# Substitutions in a minibinder against a bacterial response regulatory domain-containing protein

The target is a bacterial response regulatory domain-containing protein.

Target sequence: MNNKSVLICEDDEGIIDIAQIVLSDKGYSVICLVNSYNIYSVIEAKKPDLLILDLWISGTSGEEITRTLKADSTKKHIPVIIMSAHKNGPAIAREAGAEGFLRKPFDINELEEIVEQFL

Starting binder sequence: SESLEAQLFRAALARVDRRNIGDRPSPEIERIVDRIERADADEAVAAARELFEIWDSEPGSLTPALEERLIDIADRNLGPETVRRIASLALTF

Here is the predicted structure of the unmutated complex.
Amino acid sequence: MNNKSVLICEDDEGIIDIAQIVLSDKGYSVICLVNSYNIYSVIEAKKPDLLILDLWISGTSGEEITRTLKADSTKKHIPVIIMSAHKNGPAIAREAGAEGFLRKPFDINELEEIVEQFL
Amino acid sequence: SESLEAQLFRAALARVDRRNIGDRPSPEIERIVDRIERADADEAVAAARELFEIWDSEPGSLTPALEERLIDIADRNLGPETVRRIASLALTF
Repeated sequence: MNNKSVLICEDDEGIIDIAQIVLSDKGYSVICLVNSYNIYSVIEAKKPDLLILDLWISGTSGEEITRTLKADSTKKHIPVIIMSAHKNGPAIAREAGAEGFLRKPFDINELEEIVEQFL
Repeated sequence: SESLEAQLFRAALARVDRRNIGDRPSPEIERIVDRIERADADEAVAAARELFEIWDSEPGSLTPALEERLIDIADRNLGPETVRRIASLALTF
């Protein structure tokens, strides 16, 4: 049992459900948000060890959230994975300073592997 | 509590679920479900793809009874890797 927590910000319930099942089975604590309106206060309160951010979600975009976190000396250490179906997603994630990128749709093995890379 | 296989399969069905007003799955859907139950891993995934393609293209026919049967198949007949492949497949829909 590890003590690491993962925050997922994604409005696709299917992705949330499957990701929560898989990552919880690996022993992670999983925090799910379906929009980003309160994401900074949730990050402050829950102090997640890893962020998985959909690029396009209600509220602040995953790109902008990533840039904001990486500019904050107290939060830039938290690894960020950007999740997107957009063909420019990898370049957007890299330029925002995200440590990883997960293309949608993804295989469950890909999700597990990228999370383990950073935790 | 449900097994990991049952949990994953339930989540996969919920993603592709196209519940409809009709009360009974077609004979085609019943034959596909029979294939999922009896087949090896590769054939079970192929049959699940056929099922998901049908549900994706039309209002669904997933009744509570059919759902229970599919969950039981996942729990009793499908190995964890087969269910993970089917769940990954559901994410493409």

All structures and binding effects described here are computed predictions rather than measurements.

## 1. Ala11 to Lys, Ile21 to Leu

Binder Ala11, in helix 1, grazes target Asp17, Ile18 and Ile21, while the binder's own Ile21, in a loop, makes no lasting contact. What do lysine and leucine do?

Prediction: Predicted affinity decreases, so the starting binder remains the parent sequence. Lys11 forms a salt bridge with target Asp17 and meets target Ile21, but binder Arg15 loses contact with target Gly14. This mutant alone cannot separate the two substitutions.

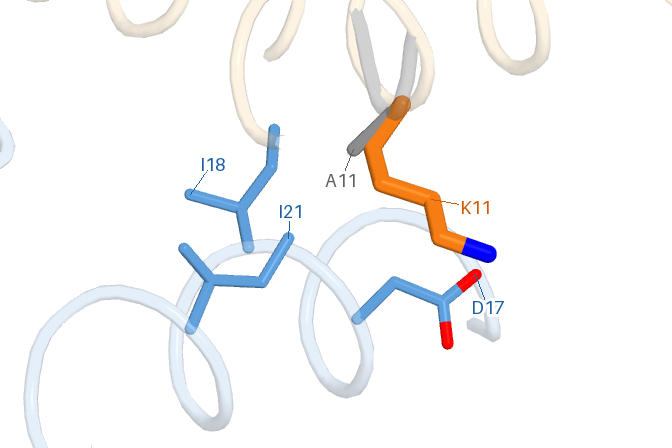
Ala11 to Lys, with the old side chain gray, the new one orange, and target Asp17, Ile18 and Ile21 blue. Each close-up shows one of several predicted models, with close polar atoms joined by dashes; the text counts only contacts that most of the models share.

## 2. Arg84 to Leu

From helix 5, binder Arg84 hydrogen-bonds to target Asn109 and forms a salt bridge with Glu112. How does leucine compare?

Prediction: The substitution is computed to be strongly unfavorable. Leu84 rests against target Ile108, and binder Arg15 leaves target Gly14. A hydrophobic contact probably cannot repay the lost polar bonds.

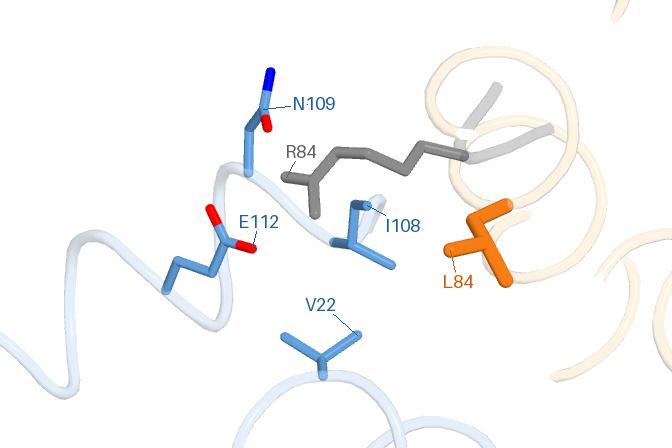
Arg84 to Leu beside target Val22, Ile108, Asn109 and Glu112.

## 3. Ala11 to Lys, Ile86 to Val

Binder Ala11 skims target Asp17, Ile18 and Ile21; binder Ile86, in helix 5, has no stable target contact. What follows from changing both?

Prediction: Predicted affinity decreases sharply. No reliable bound arrangement emerges, so contacts cannot explain the loss.

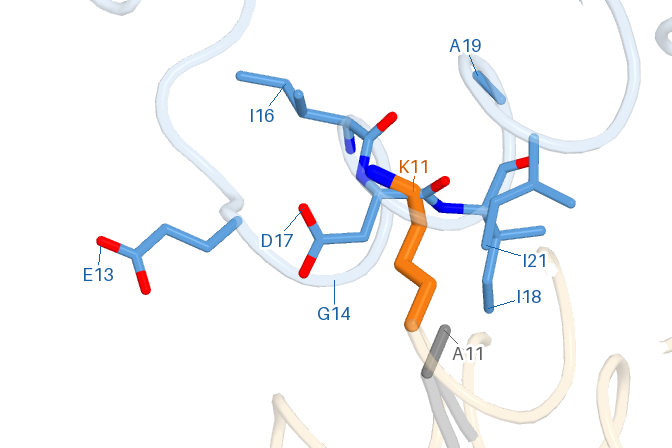
Ala11 to Lys, overlaid on the parent's pose, near target Asp17, Ile18 and Ile21.

## 4. Ala11 to Lys

What if lysine replaces binder Ala11, at the edge of target Asp17, Ile18 and Ile21, with no other substitution?

Prediction: Predicted affinity is essentially unchanged, and the parent sequence stays. Lys11 again pairs with target Asp17 and touches Ile21, while binder Arg15 loses target Gly14. Gain and loss may cancel, suggesting that the accompanying substitutions contribute to the declines in mutants 1 and 3.

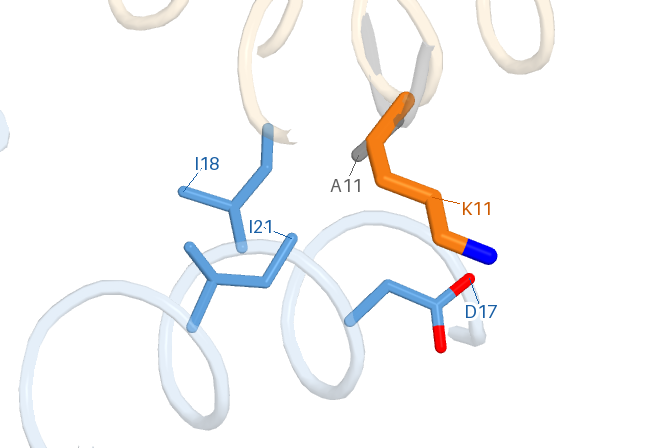
Ala11 to Lys facing target Asp17, Ile18 and Ile21.

## 5. Ala11 to Pro

Binder Ala11 brushes target Asp17, Ile18 and Ile21 from helix 1. How does proline fare there?

Prediction: This mutant is computed to be highly unfavorable, and its placement on the target is uncertain. Proline lacks the backbone hydrogen-bond donor a helix uses, so it plausibly distorts helix 1.

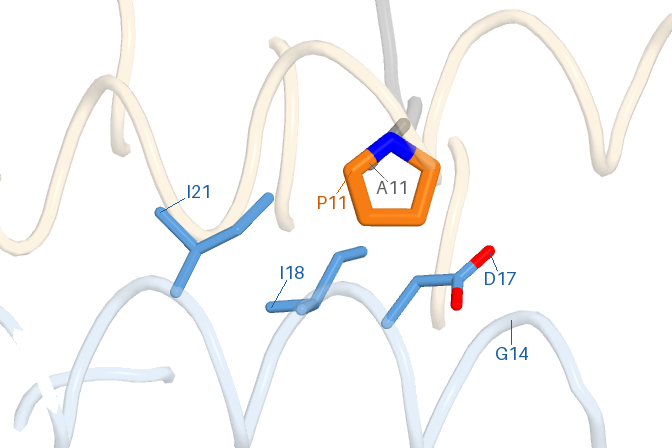
Ala11 to Pro, overlaid on the parent's pose, near target Gly14, Asp17, Ile18 and Ile21.

## 6. Leu91 to Ile

Binder Leu91, in helix 5, nestles against target Ile15, Ile18 and Phe106. What does its isomer do?

Prediction: Computed affinity stays about level, and leucine is retained. Ile91 trades target Ile15 for Pro105, while binder Leu8 gains target Ile18 and Ile108. This hydrophobic patch apparently accepts either shape at this size.

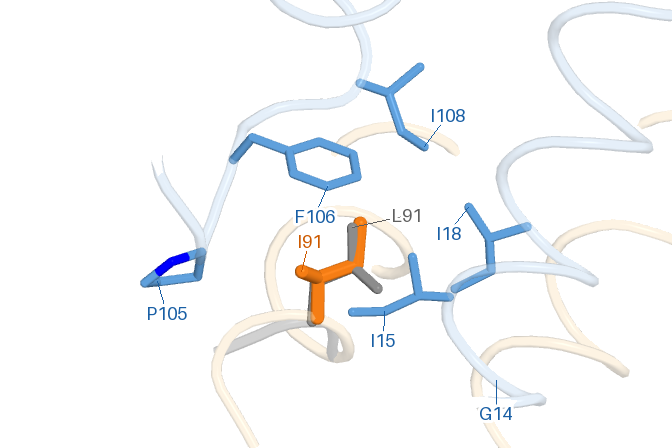
Leu91 to Ile among target Ile15, Ile18, Pro105 and Phe106.

## 7. Leu91 to Trp

What happens when tryptophan takes binder Leu91's place against target Ile15, Ile18 and Phe106?

Prediction: There is a large decrease in predicted affinity. Trp91 keeps both target isoleucines but loses Phe106. Binder Glu81 takes over the hydrogen bond to target Asn109 from binder Arg84, which now touches target Ile108. The bulky ring probably shifts how helix 5 sits.

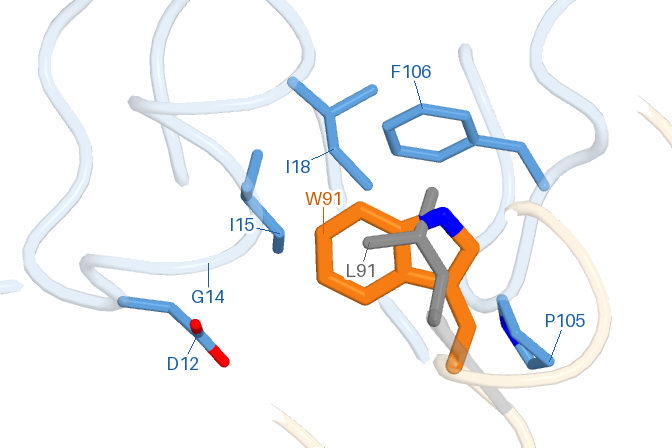
Leu91 to Trp beside target Ile15, Ile18, Pro105 and Phe106.

## 8. Ala11 to Met

Binder Ala11 only just reaches target Asp17, Ile18 and Ile21. What is the effect of a longer, nonpolar side chain?

Prediction: Methionine is computed to be unfavorable. It contacts target Asp17 and Ile18, and binder Glu81 hydrogen-bonds to target Asn109, but binder Arg15 loses target Gly14. Added length may disturb Arg15 without offering Lys11's compensating salt bridge.

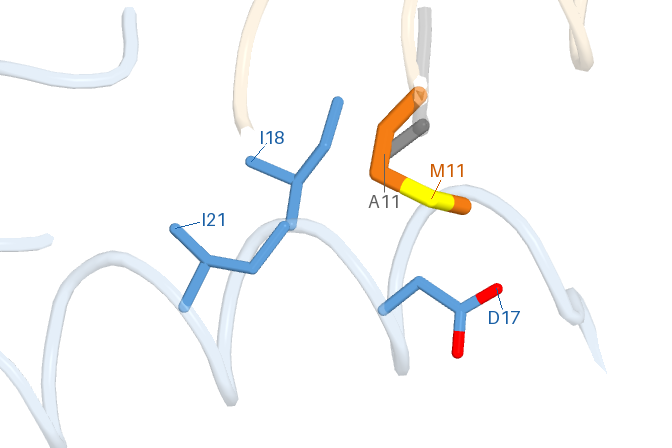
Ala11 to Met near target Asp17, Ile18 and Ile21.

## 9. Gln7 to Phe, Arg84 to Met

Binder Gln7, in helix 1, lies against target Ile21, and binder Arg84 bonds with target Asn109 and Glu112. What if both become hydrophobic?

Prediction: Predicted affinity decreases greatly, with no dependable model of the complex. Losing arginine's polar bonds would fit mutant 2, although Phe7 may also contribute.

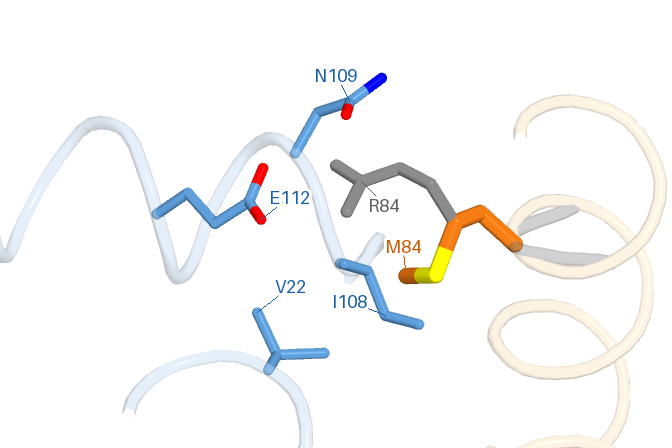
Arg84 to Met, overlaid on the parent's pose, near target Val22, Ile108, Asn109 and Glu112.

## 10. Arg15 to Lys, Thr92 to Ser

In helix 1, binder Arg15 forms a salt bridge with target Asp12 and touches Gly14. In helix 5, binder Thr92 meets target Pro105. How do smaller relatives perform?

Prediction: Predicted affinity increases, and this mutant becomes the parent sequence. Lys15 keeps arginine's contacts and also packs against target Asp12; Ser92 still meets target Pro105. Lysine may fit more snugly, but either substitution could be responsible.

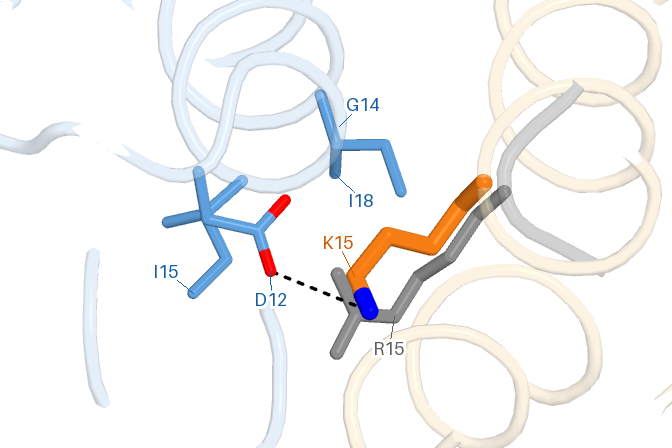
Arg15 to Lys beside target Asp12, Gly14, Ile15 and Ile18.

## 11. Glu67 to Phe

Binder Glu67, in helix 4, has no persistent contact with the target. What does phenylalanine do here?

Prediction: The substitution is computed to be favorable and joins the parent sequence. Phe67 also stays off the target, although binder Lys15 now reaches target Ile18. The effect is presumably indirect; the contacts do not reveal how it arises.

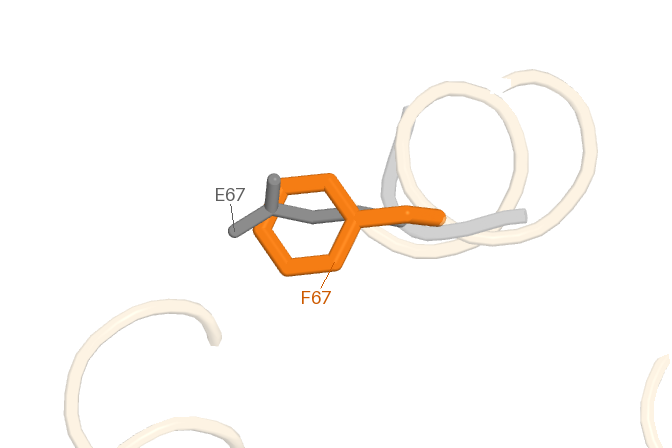
Glu67 to Phe, with no target residue near enough to draw.

## 12. Ala11 to Phe, Lys15 to Tyr

Binder Ala11 grazes target Asp17, Ile18 and Ile21, while binder Lys15 pairs with target Asp12 and touches Gly14 and Ile18. How do two aromatic rings compare?

Prediction: Together they are computed to be strongly unfavorable. Phe11 contacts target Gly14 and Ile18; Tyr15 keeps only Gly14. Binder Leu8 and Leu91 lose target Ile108 and Ile15, respectively, and binder Glu81 replaces Arg84 in bonding to target Asn109. The missing salt bridge and added bulk may both matter.

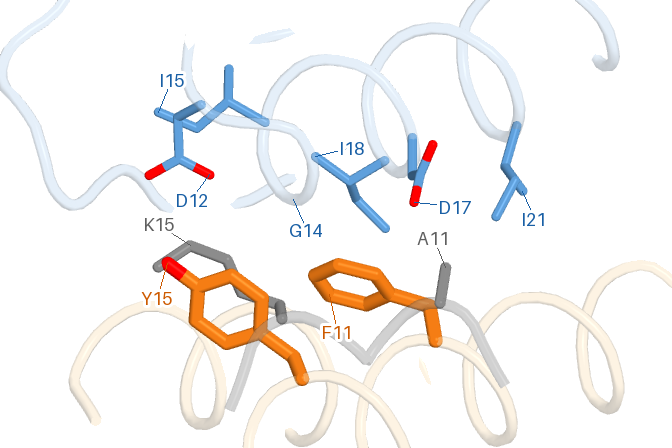
Ala11 to Phe and Lys15 to Tyr near target Asp12, Gly14, Asp17 and Ile18.

## 13. Lys15 to Arg

Binder Lys15 engages target Asp12, Gly14 and Ile18. What does restoring arginine alone do?

Prediction: Predicted affinity decreases. Arg15 retains the salt bridge and the Gly14 contact but loses packing against target Asp12 and Ile18. This isolates a benefit from lysine, likely one of fit, since both residues are positive.

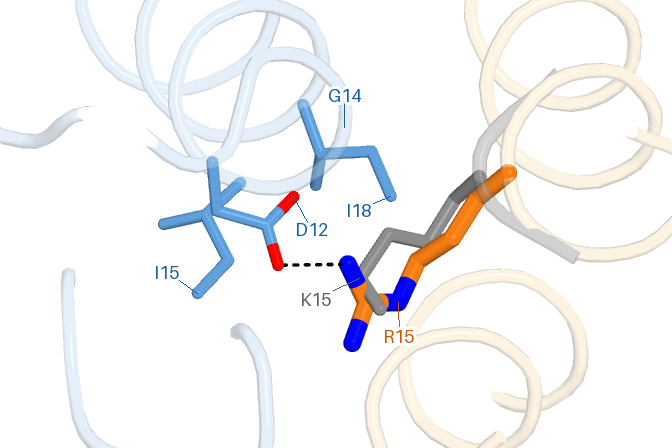
Lys15 to Arg facing target Asp12, Gly14, Ile15 and Ile18.

## 14. Lys15 to Arg, Ser92 to Thr

Binder Lys15 contacts target Asp12, Gly14 and Ile18, and binder Ser92 touches target Pro105. What if both revert?

Prediction: The pair is computed to be unfavorable. Arg15 gives up the same packing as before, while Thr92 keeps target Pro105. Arginine could account for the decline, leaving serine's contribution unresolved.

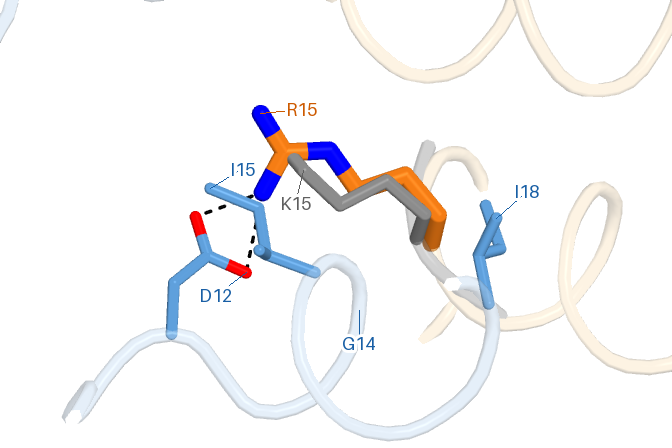
Lys15 to Arg with target Asp12, Gly14, Ile15 and Ile18.

## 15. Leu91 to Phe

Binder Leu91 sits on target Ile15, Ile18 and Phe106. How does phenylalanine fare?

Prediction: Predicted affinity decreases steeply. Phe91 keeps those partners, but binder Lys15 loses target Ile18 and binder Ser92 loses target Pro105. As with tryptophan, an oversized ring seems to unsettle neighboring contacts.

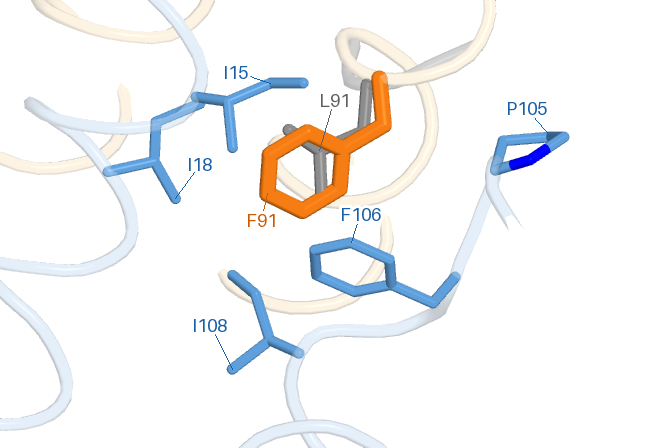
Leu91 to Phe among target Ile15, Ile18, Pro105, Phe106 and Ile108.

## 16. Lys15 to Arg, Ser57 to Arg

Binder Lys15 meets target Asp12, Gly14 and Ile18; binder Ser57, in helix 3, has no regular target partner. What does arginine at both positions do?

Prediction: This mutant is computed to be unfavorable. Arg57 makes no lasting contact, and Arg15 keeps its salt bridge but again loses packing on target Asp12 and Ile18, which probably explains the result.

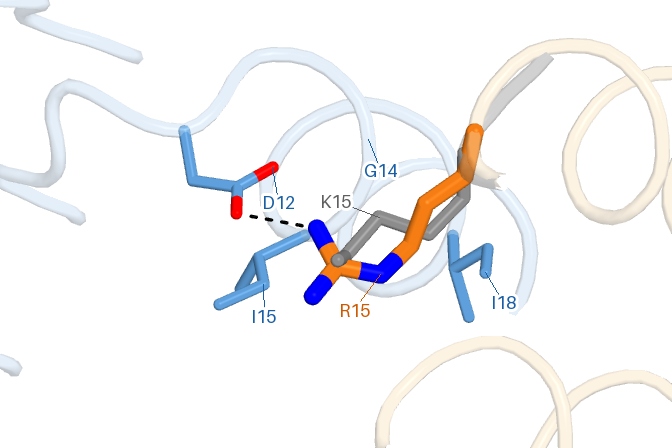
Lys15 to Arg near target Asp12, Gly14, Ile15 and Ile18.

## What the target wants from a binder

The best design carries Arg15 to Lys, Glu67 to Phe and Thr92 to Ser. Its interface is confidently modelled, and its predicted affinity is far above the starting binder's.

Final binder sequence: SESLEAQLFRAALAKVDRRNIGDRPSPEIERIVDRIERADADEAVAAARELFEIWDSEPGSLTPALFERLIDIADRNLGPETVRRIASLALSF

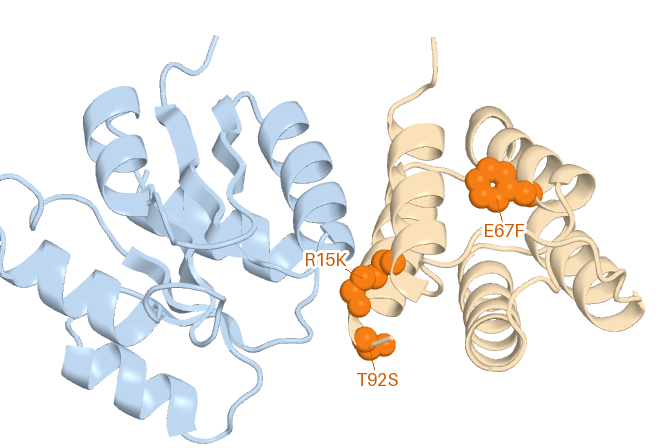
The final complex, with the target pale blue, the binder pale orange, and side chains that differ from the start as orange spheres.

In binder helix 1, the predictions favor lysine at position 15, pairing with target Asp12 and lying along Gly14 and Ile18. Position 11 can stay small, as no replacement tried improves on alanine.

In helix 5, they favor arginine at 84 for target Asn109 and Glu112, and a medium aliphatic side chain, leucine or isoleucine, at 91 for the patch around target Ile18 and Phe106. Either serine or threonine at 92 reaches target Pro105. Away from the interface, binder Phe67 is favored for unclear reasons.

Other modelled contacts are untested by substitution: binder Leu4 with target Asp25, binder Leu8 with target Ile18, Ile21 and Ile108, binder Arg18 with target Glu13, and binder Ser88 with target Asp107 and the Ile108 backbone.

The predictions argue against proline or methionine at binder position 11, paired aromatics at 11 and 15, hydrophobic replacements at 84, and aromatic rings at 91.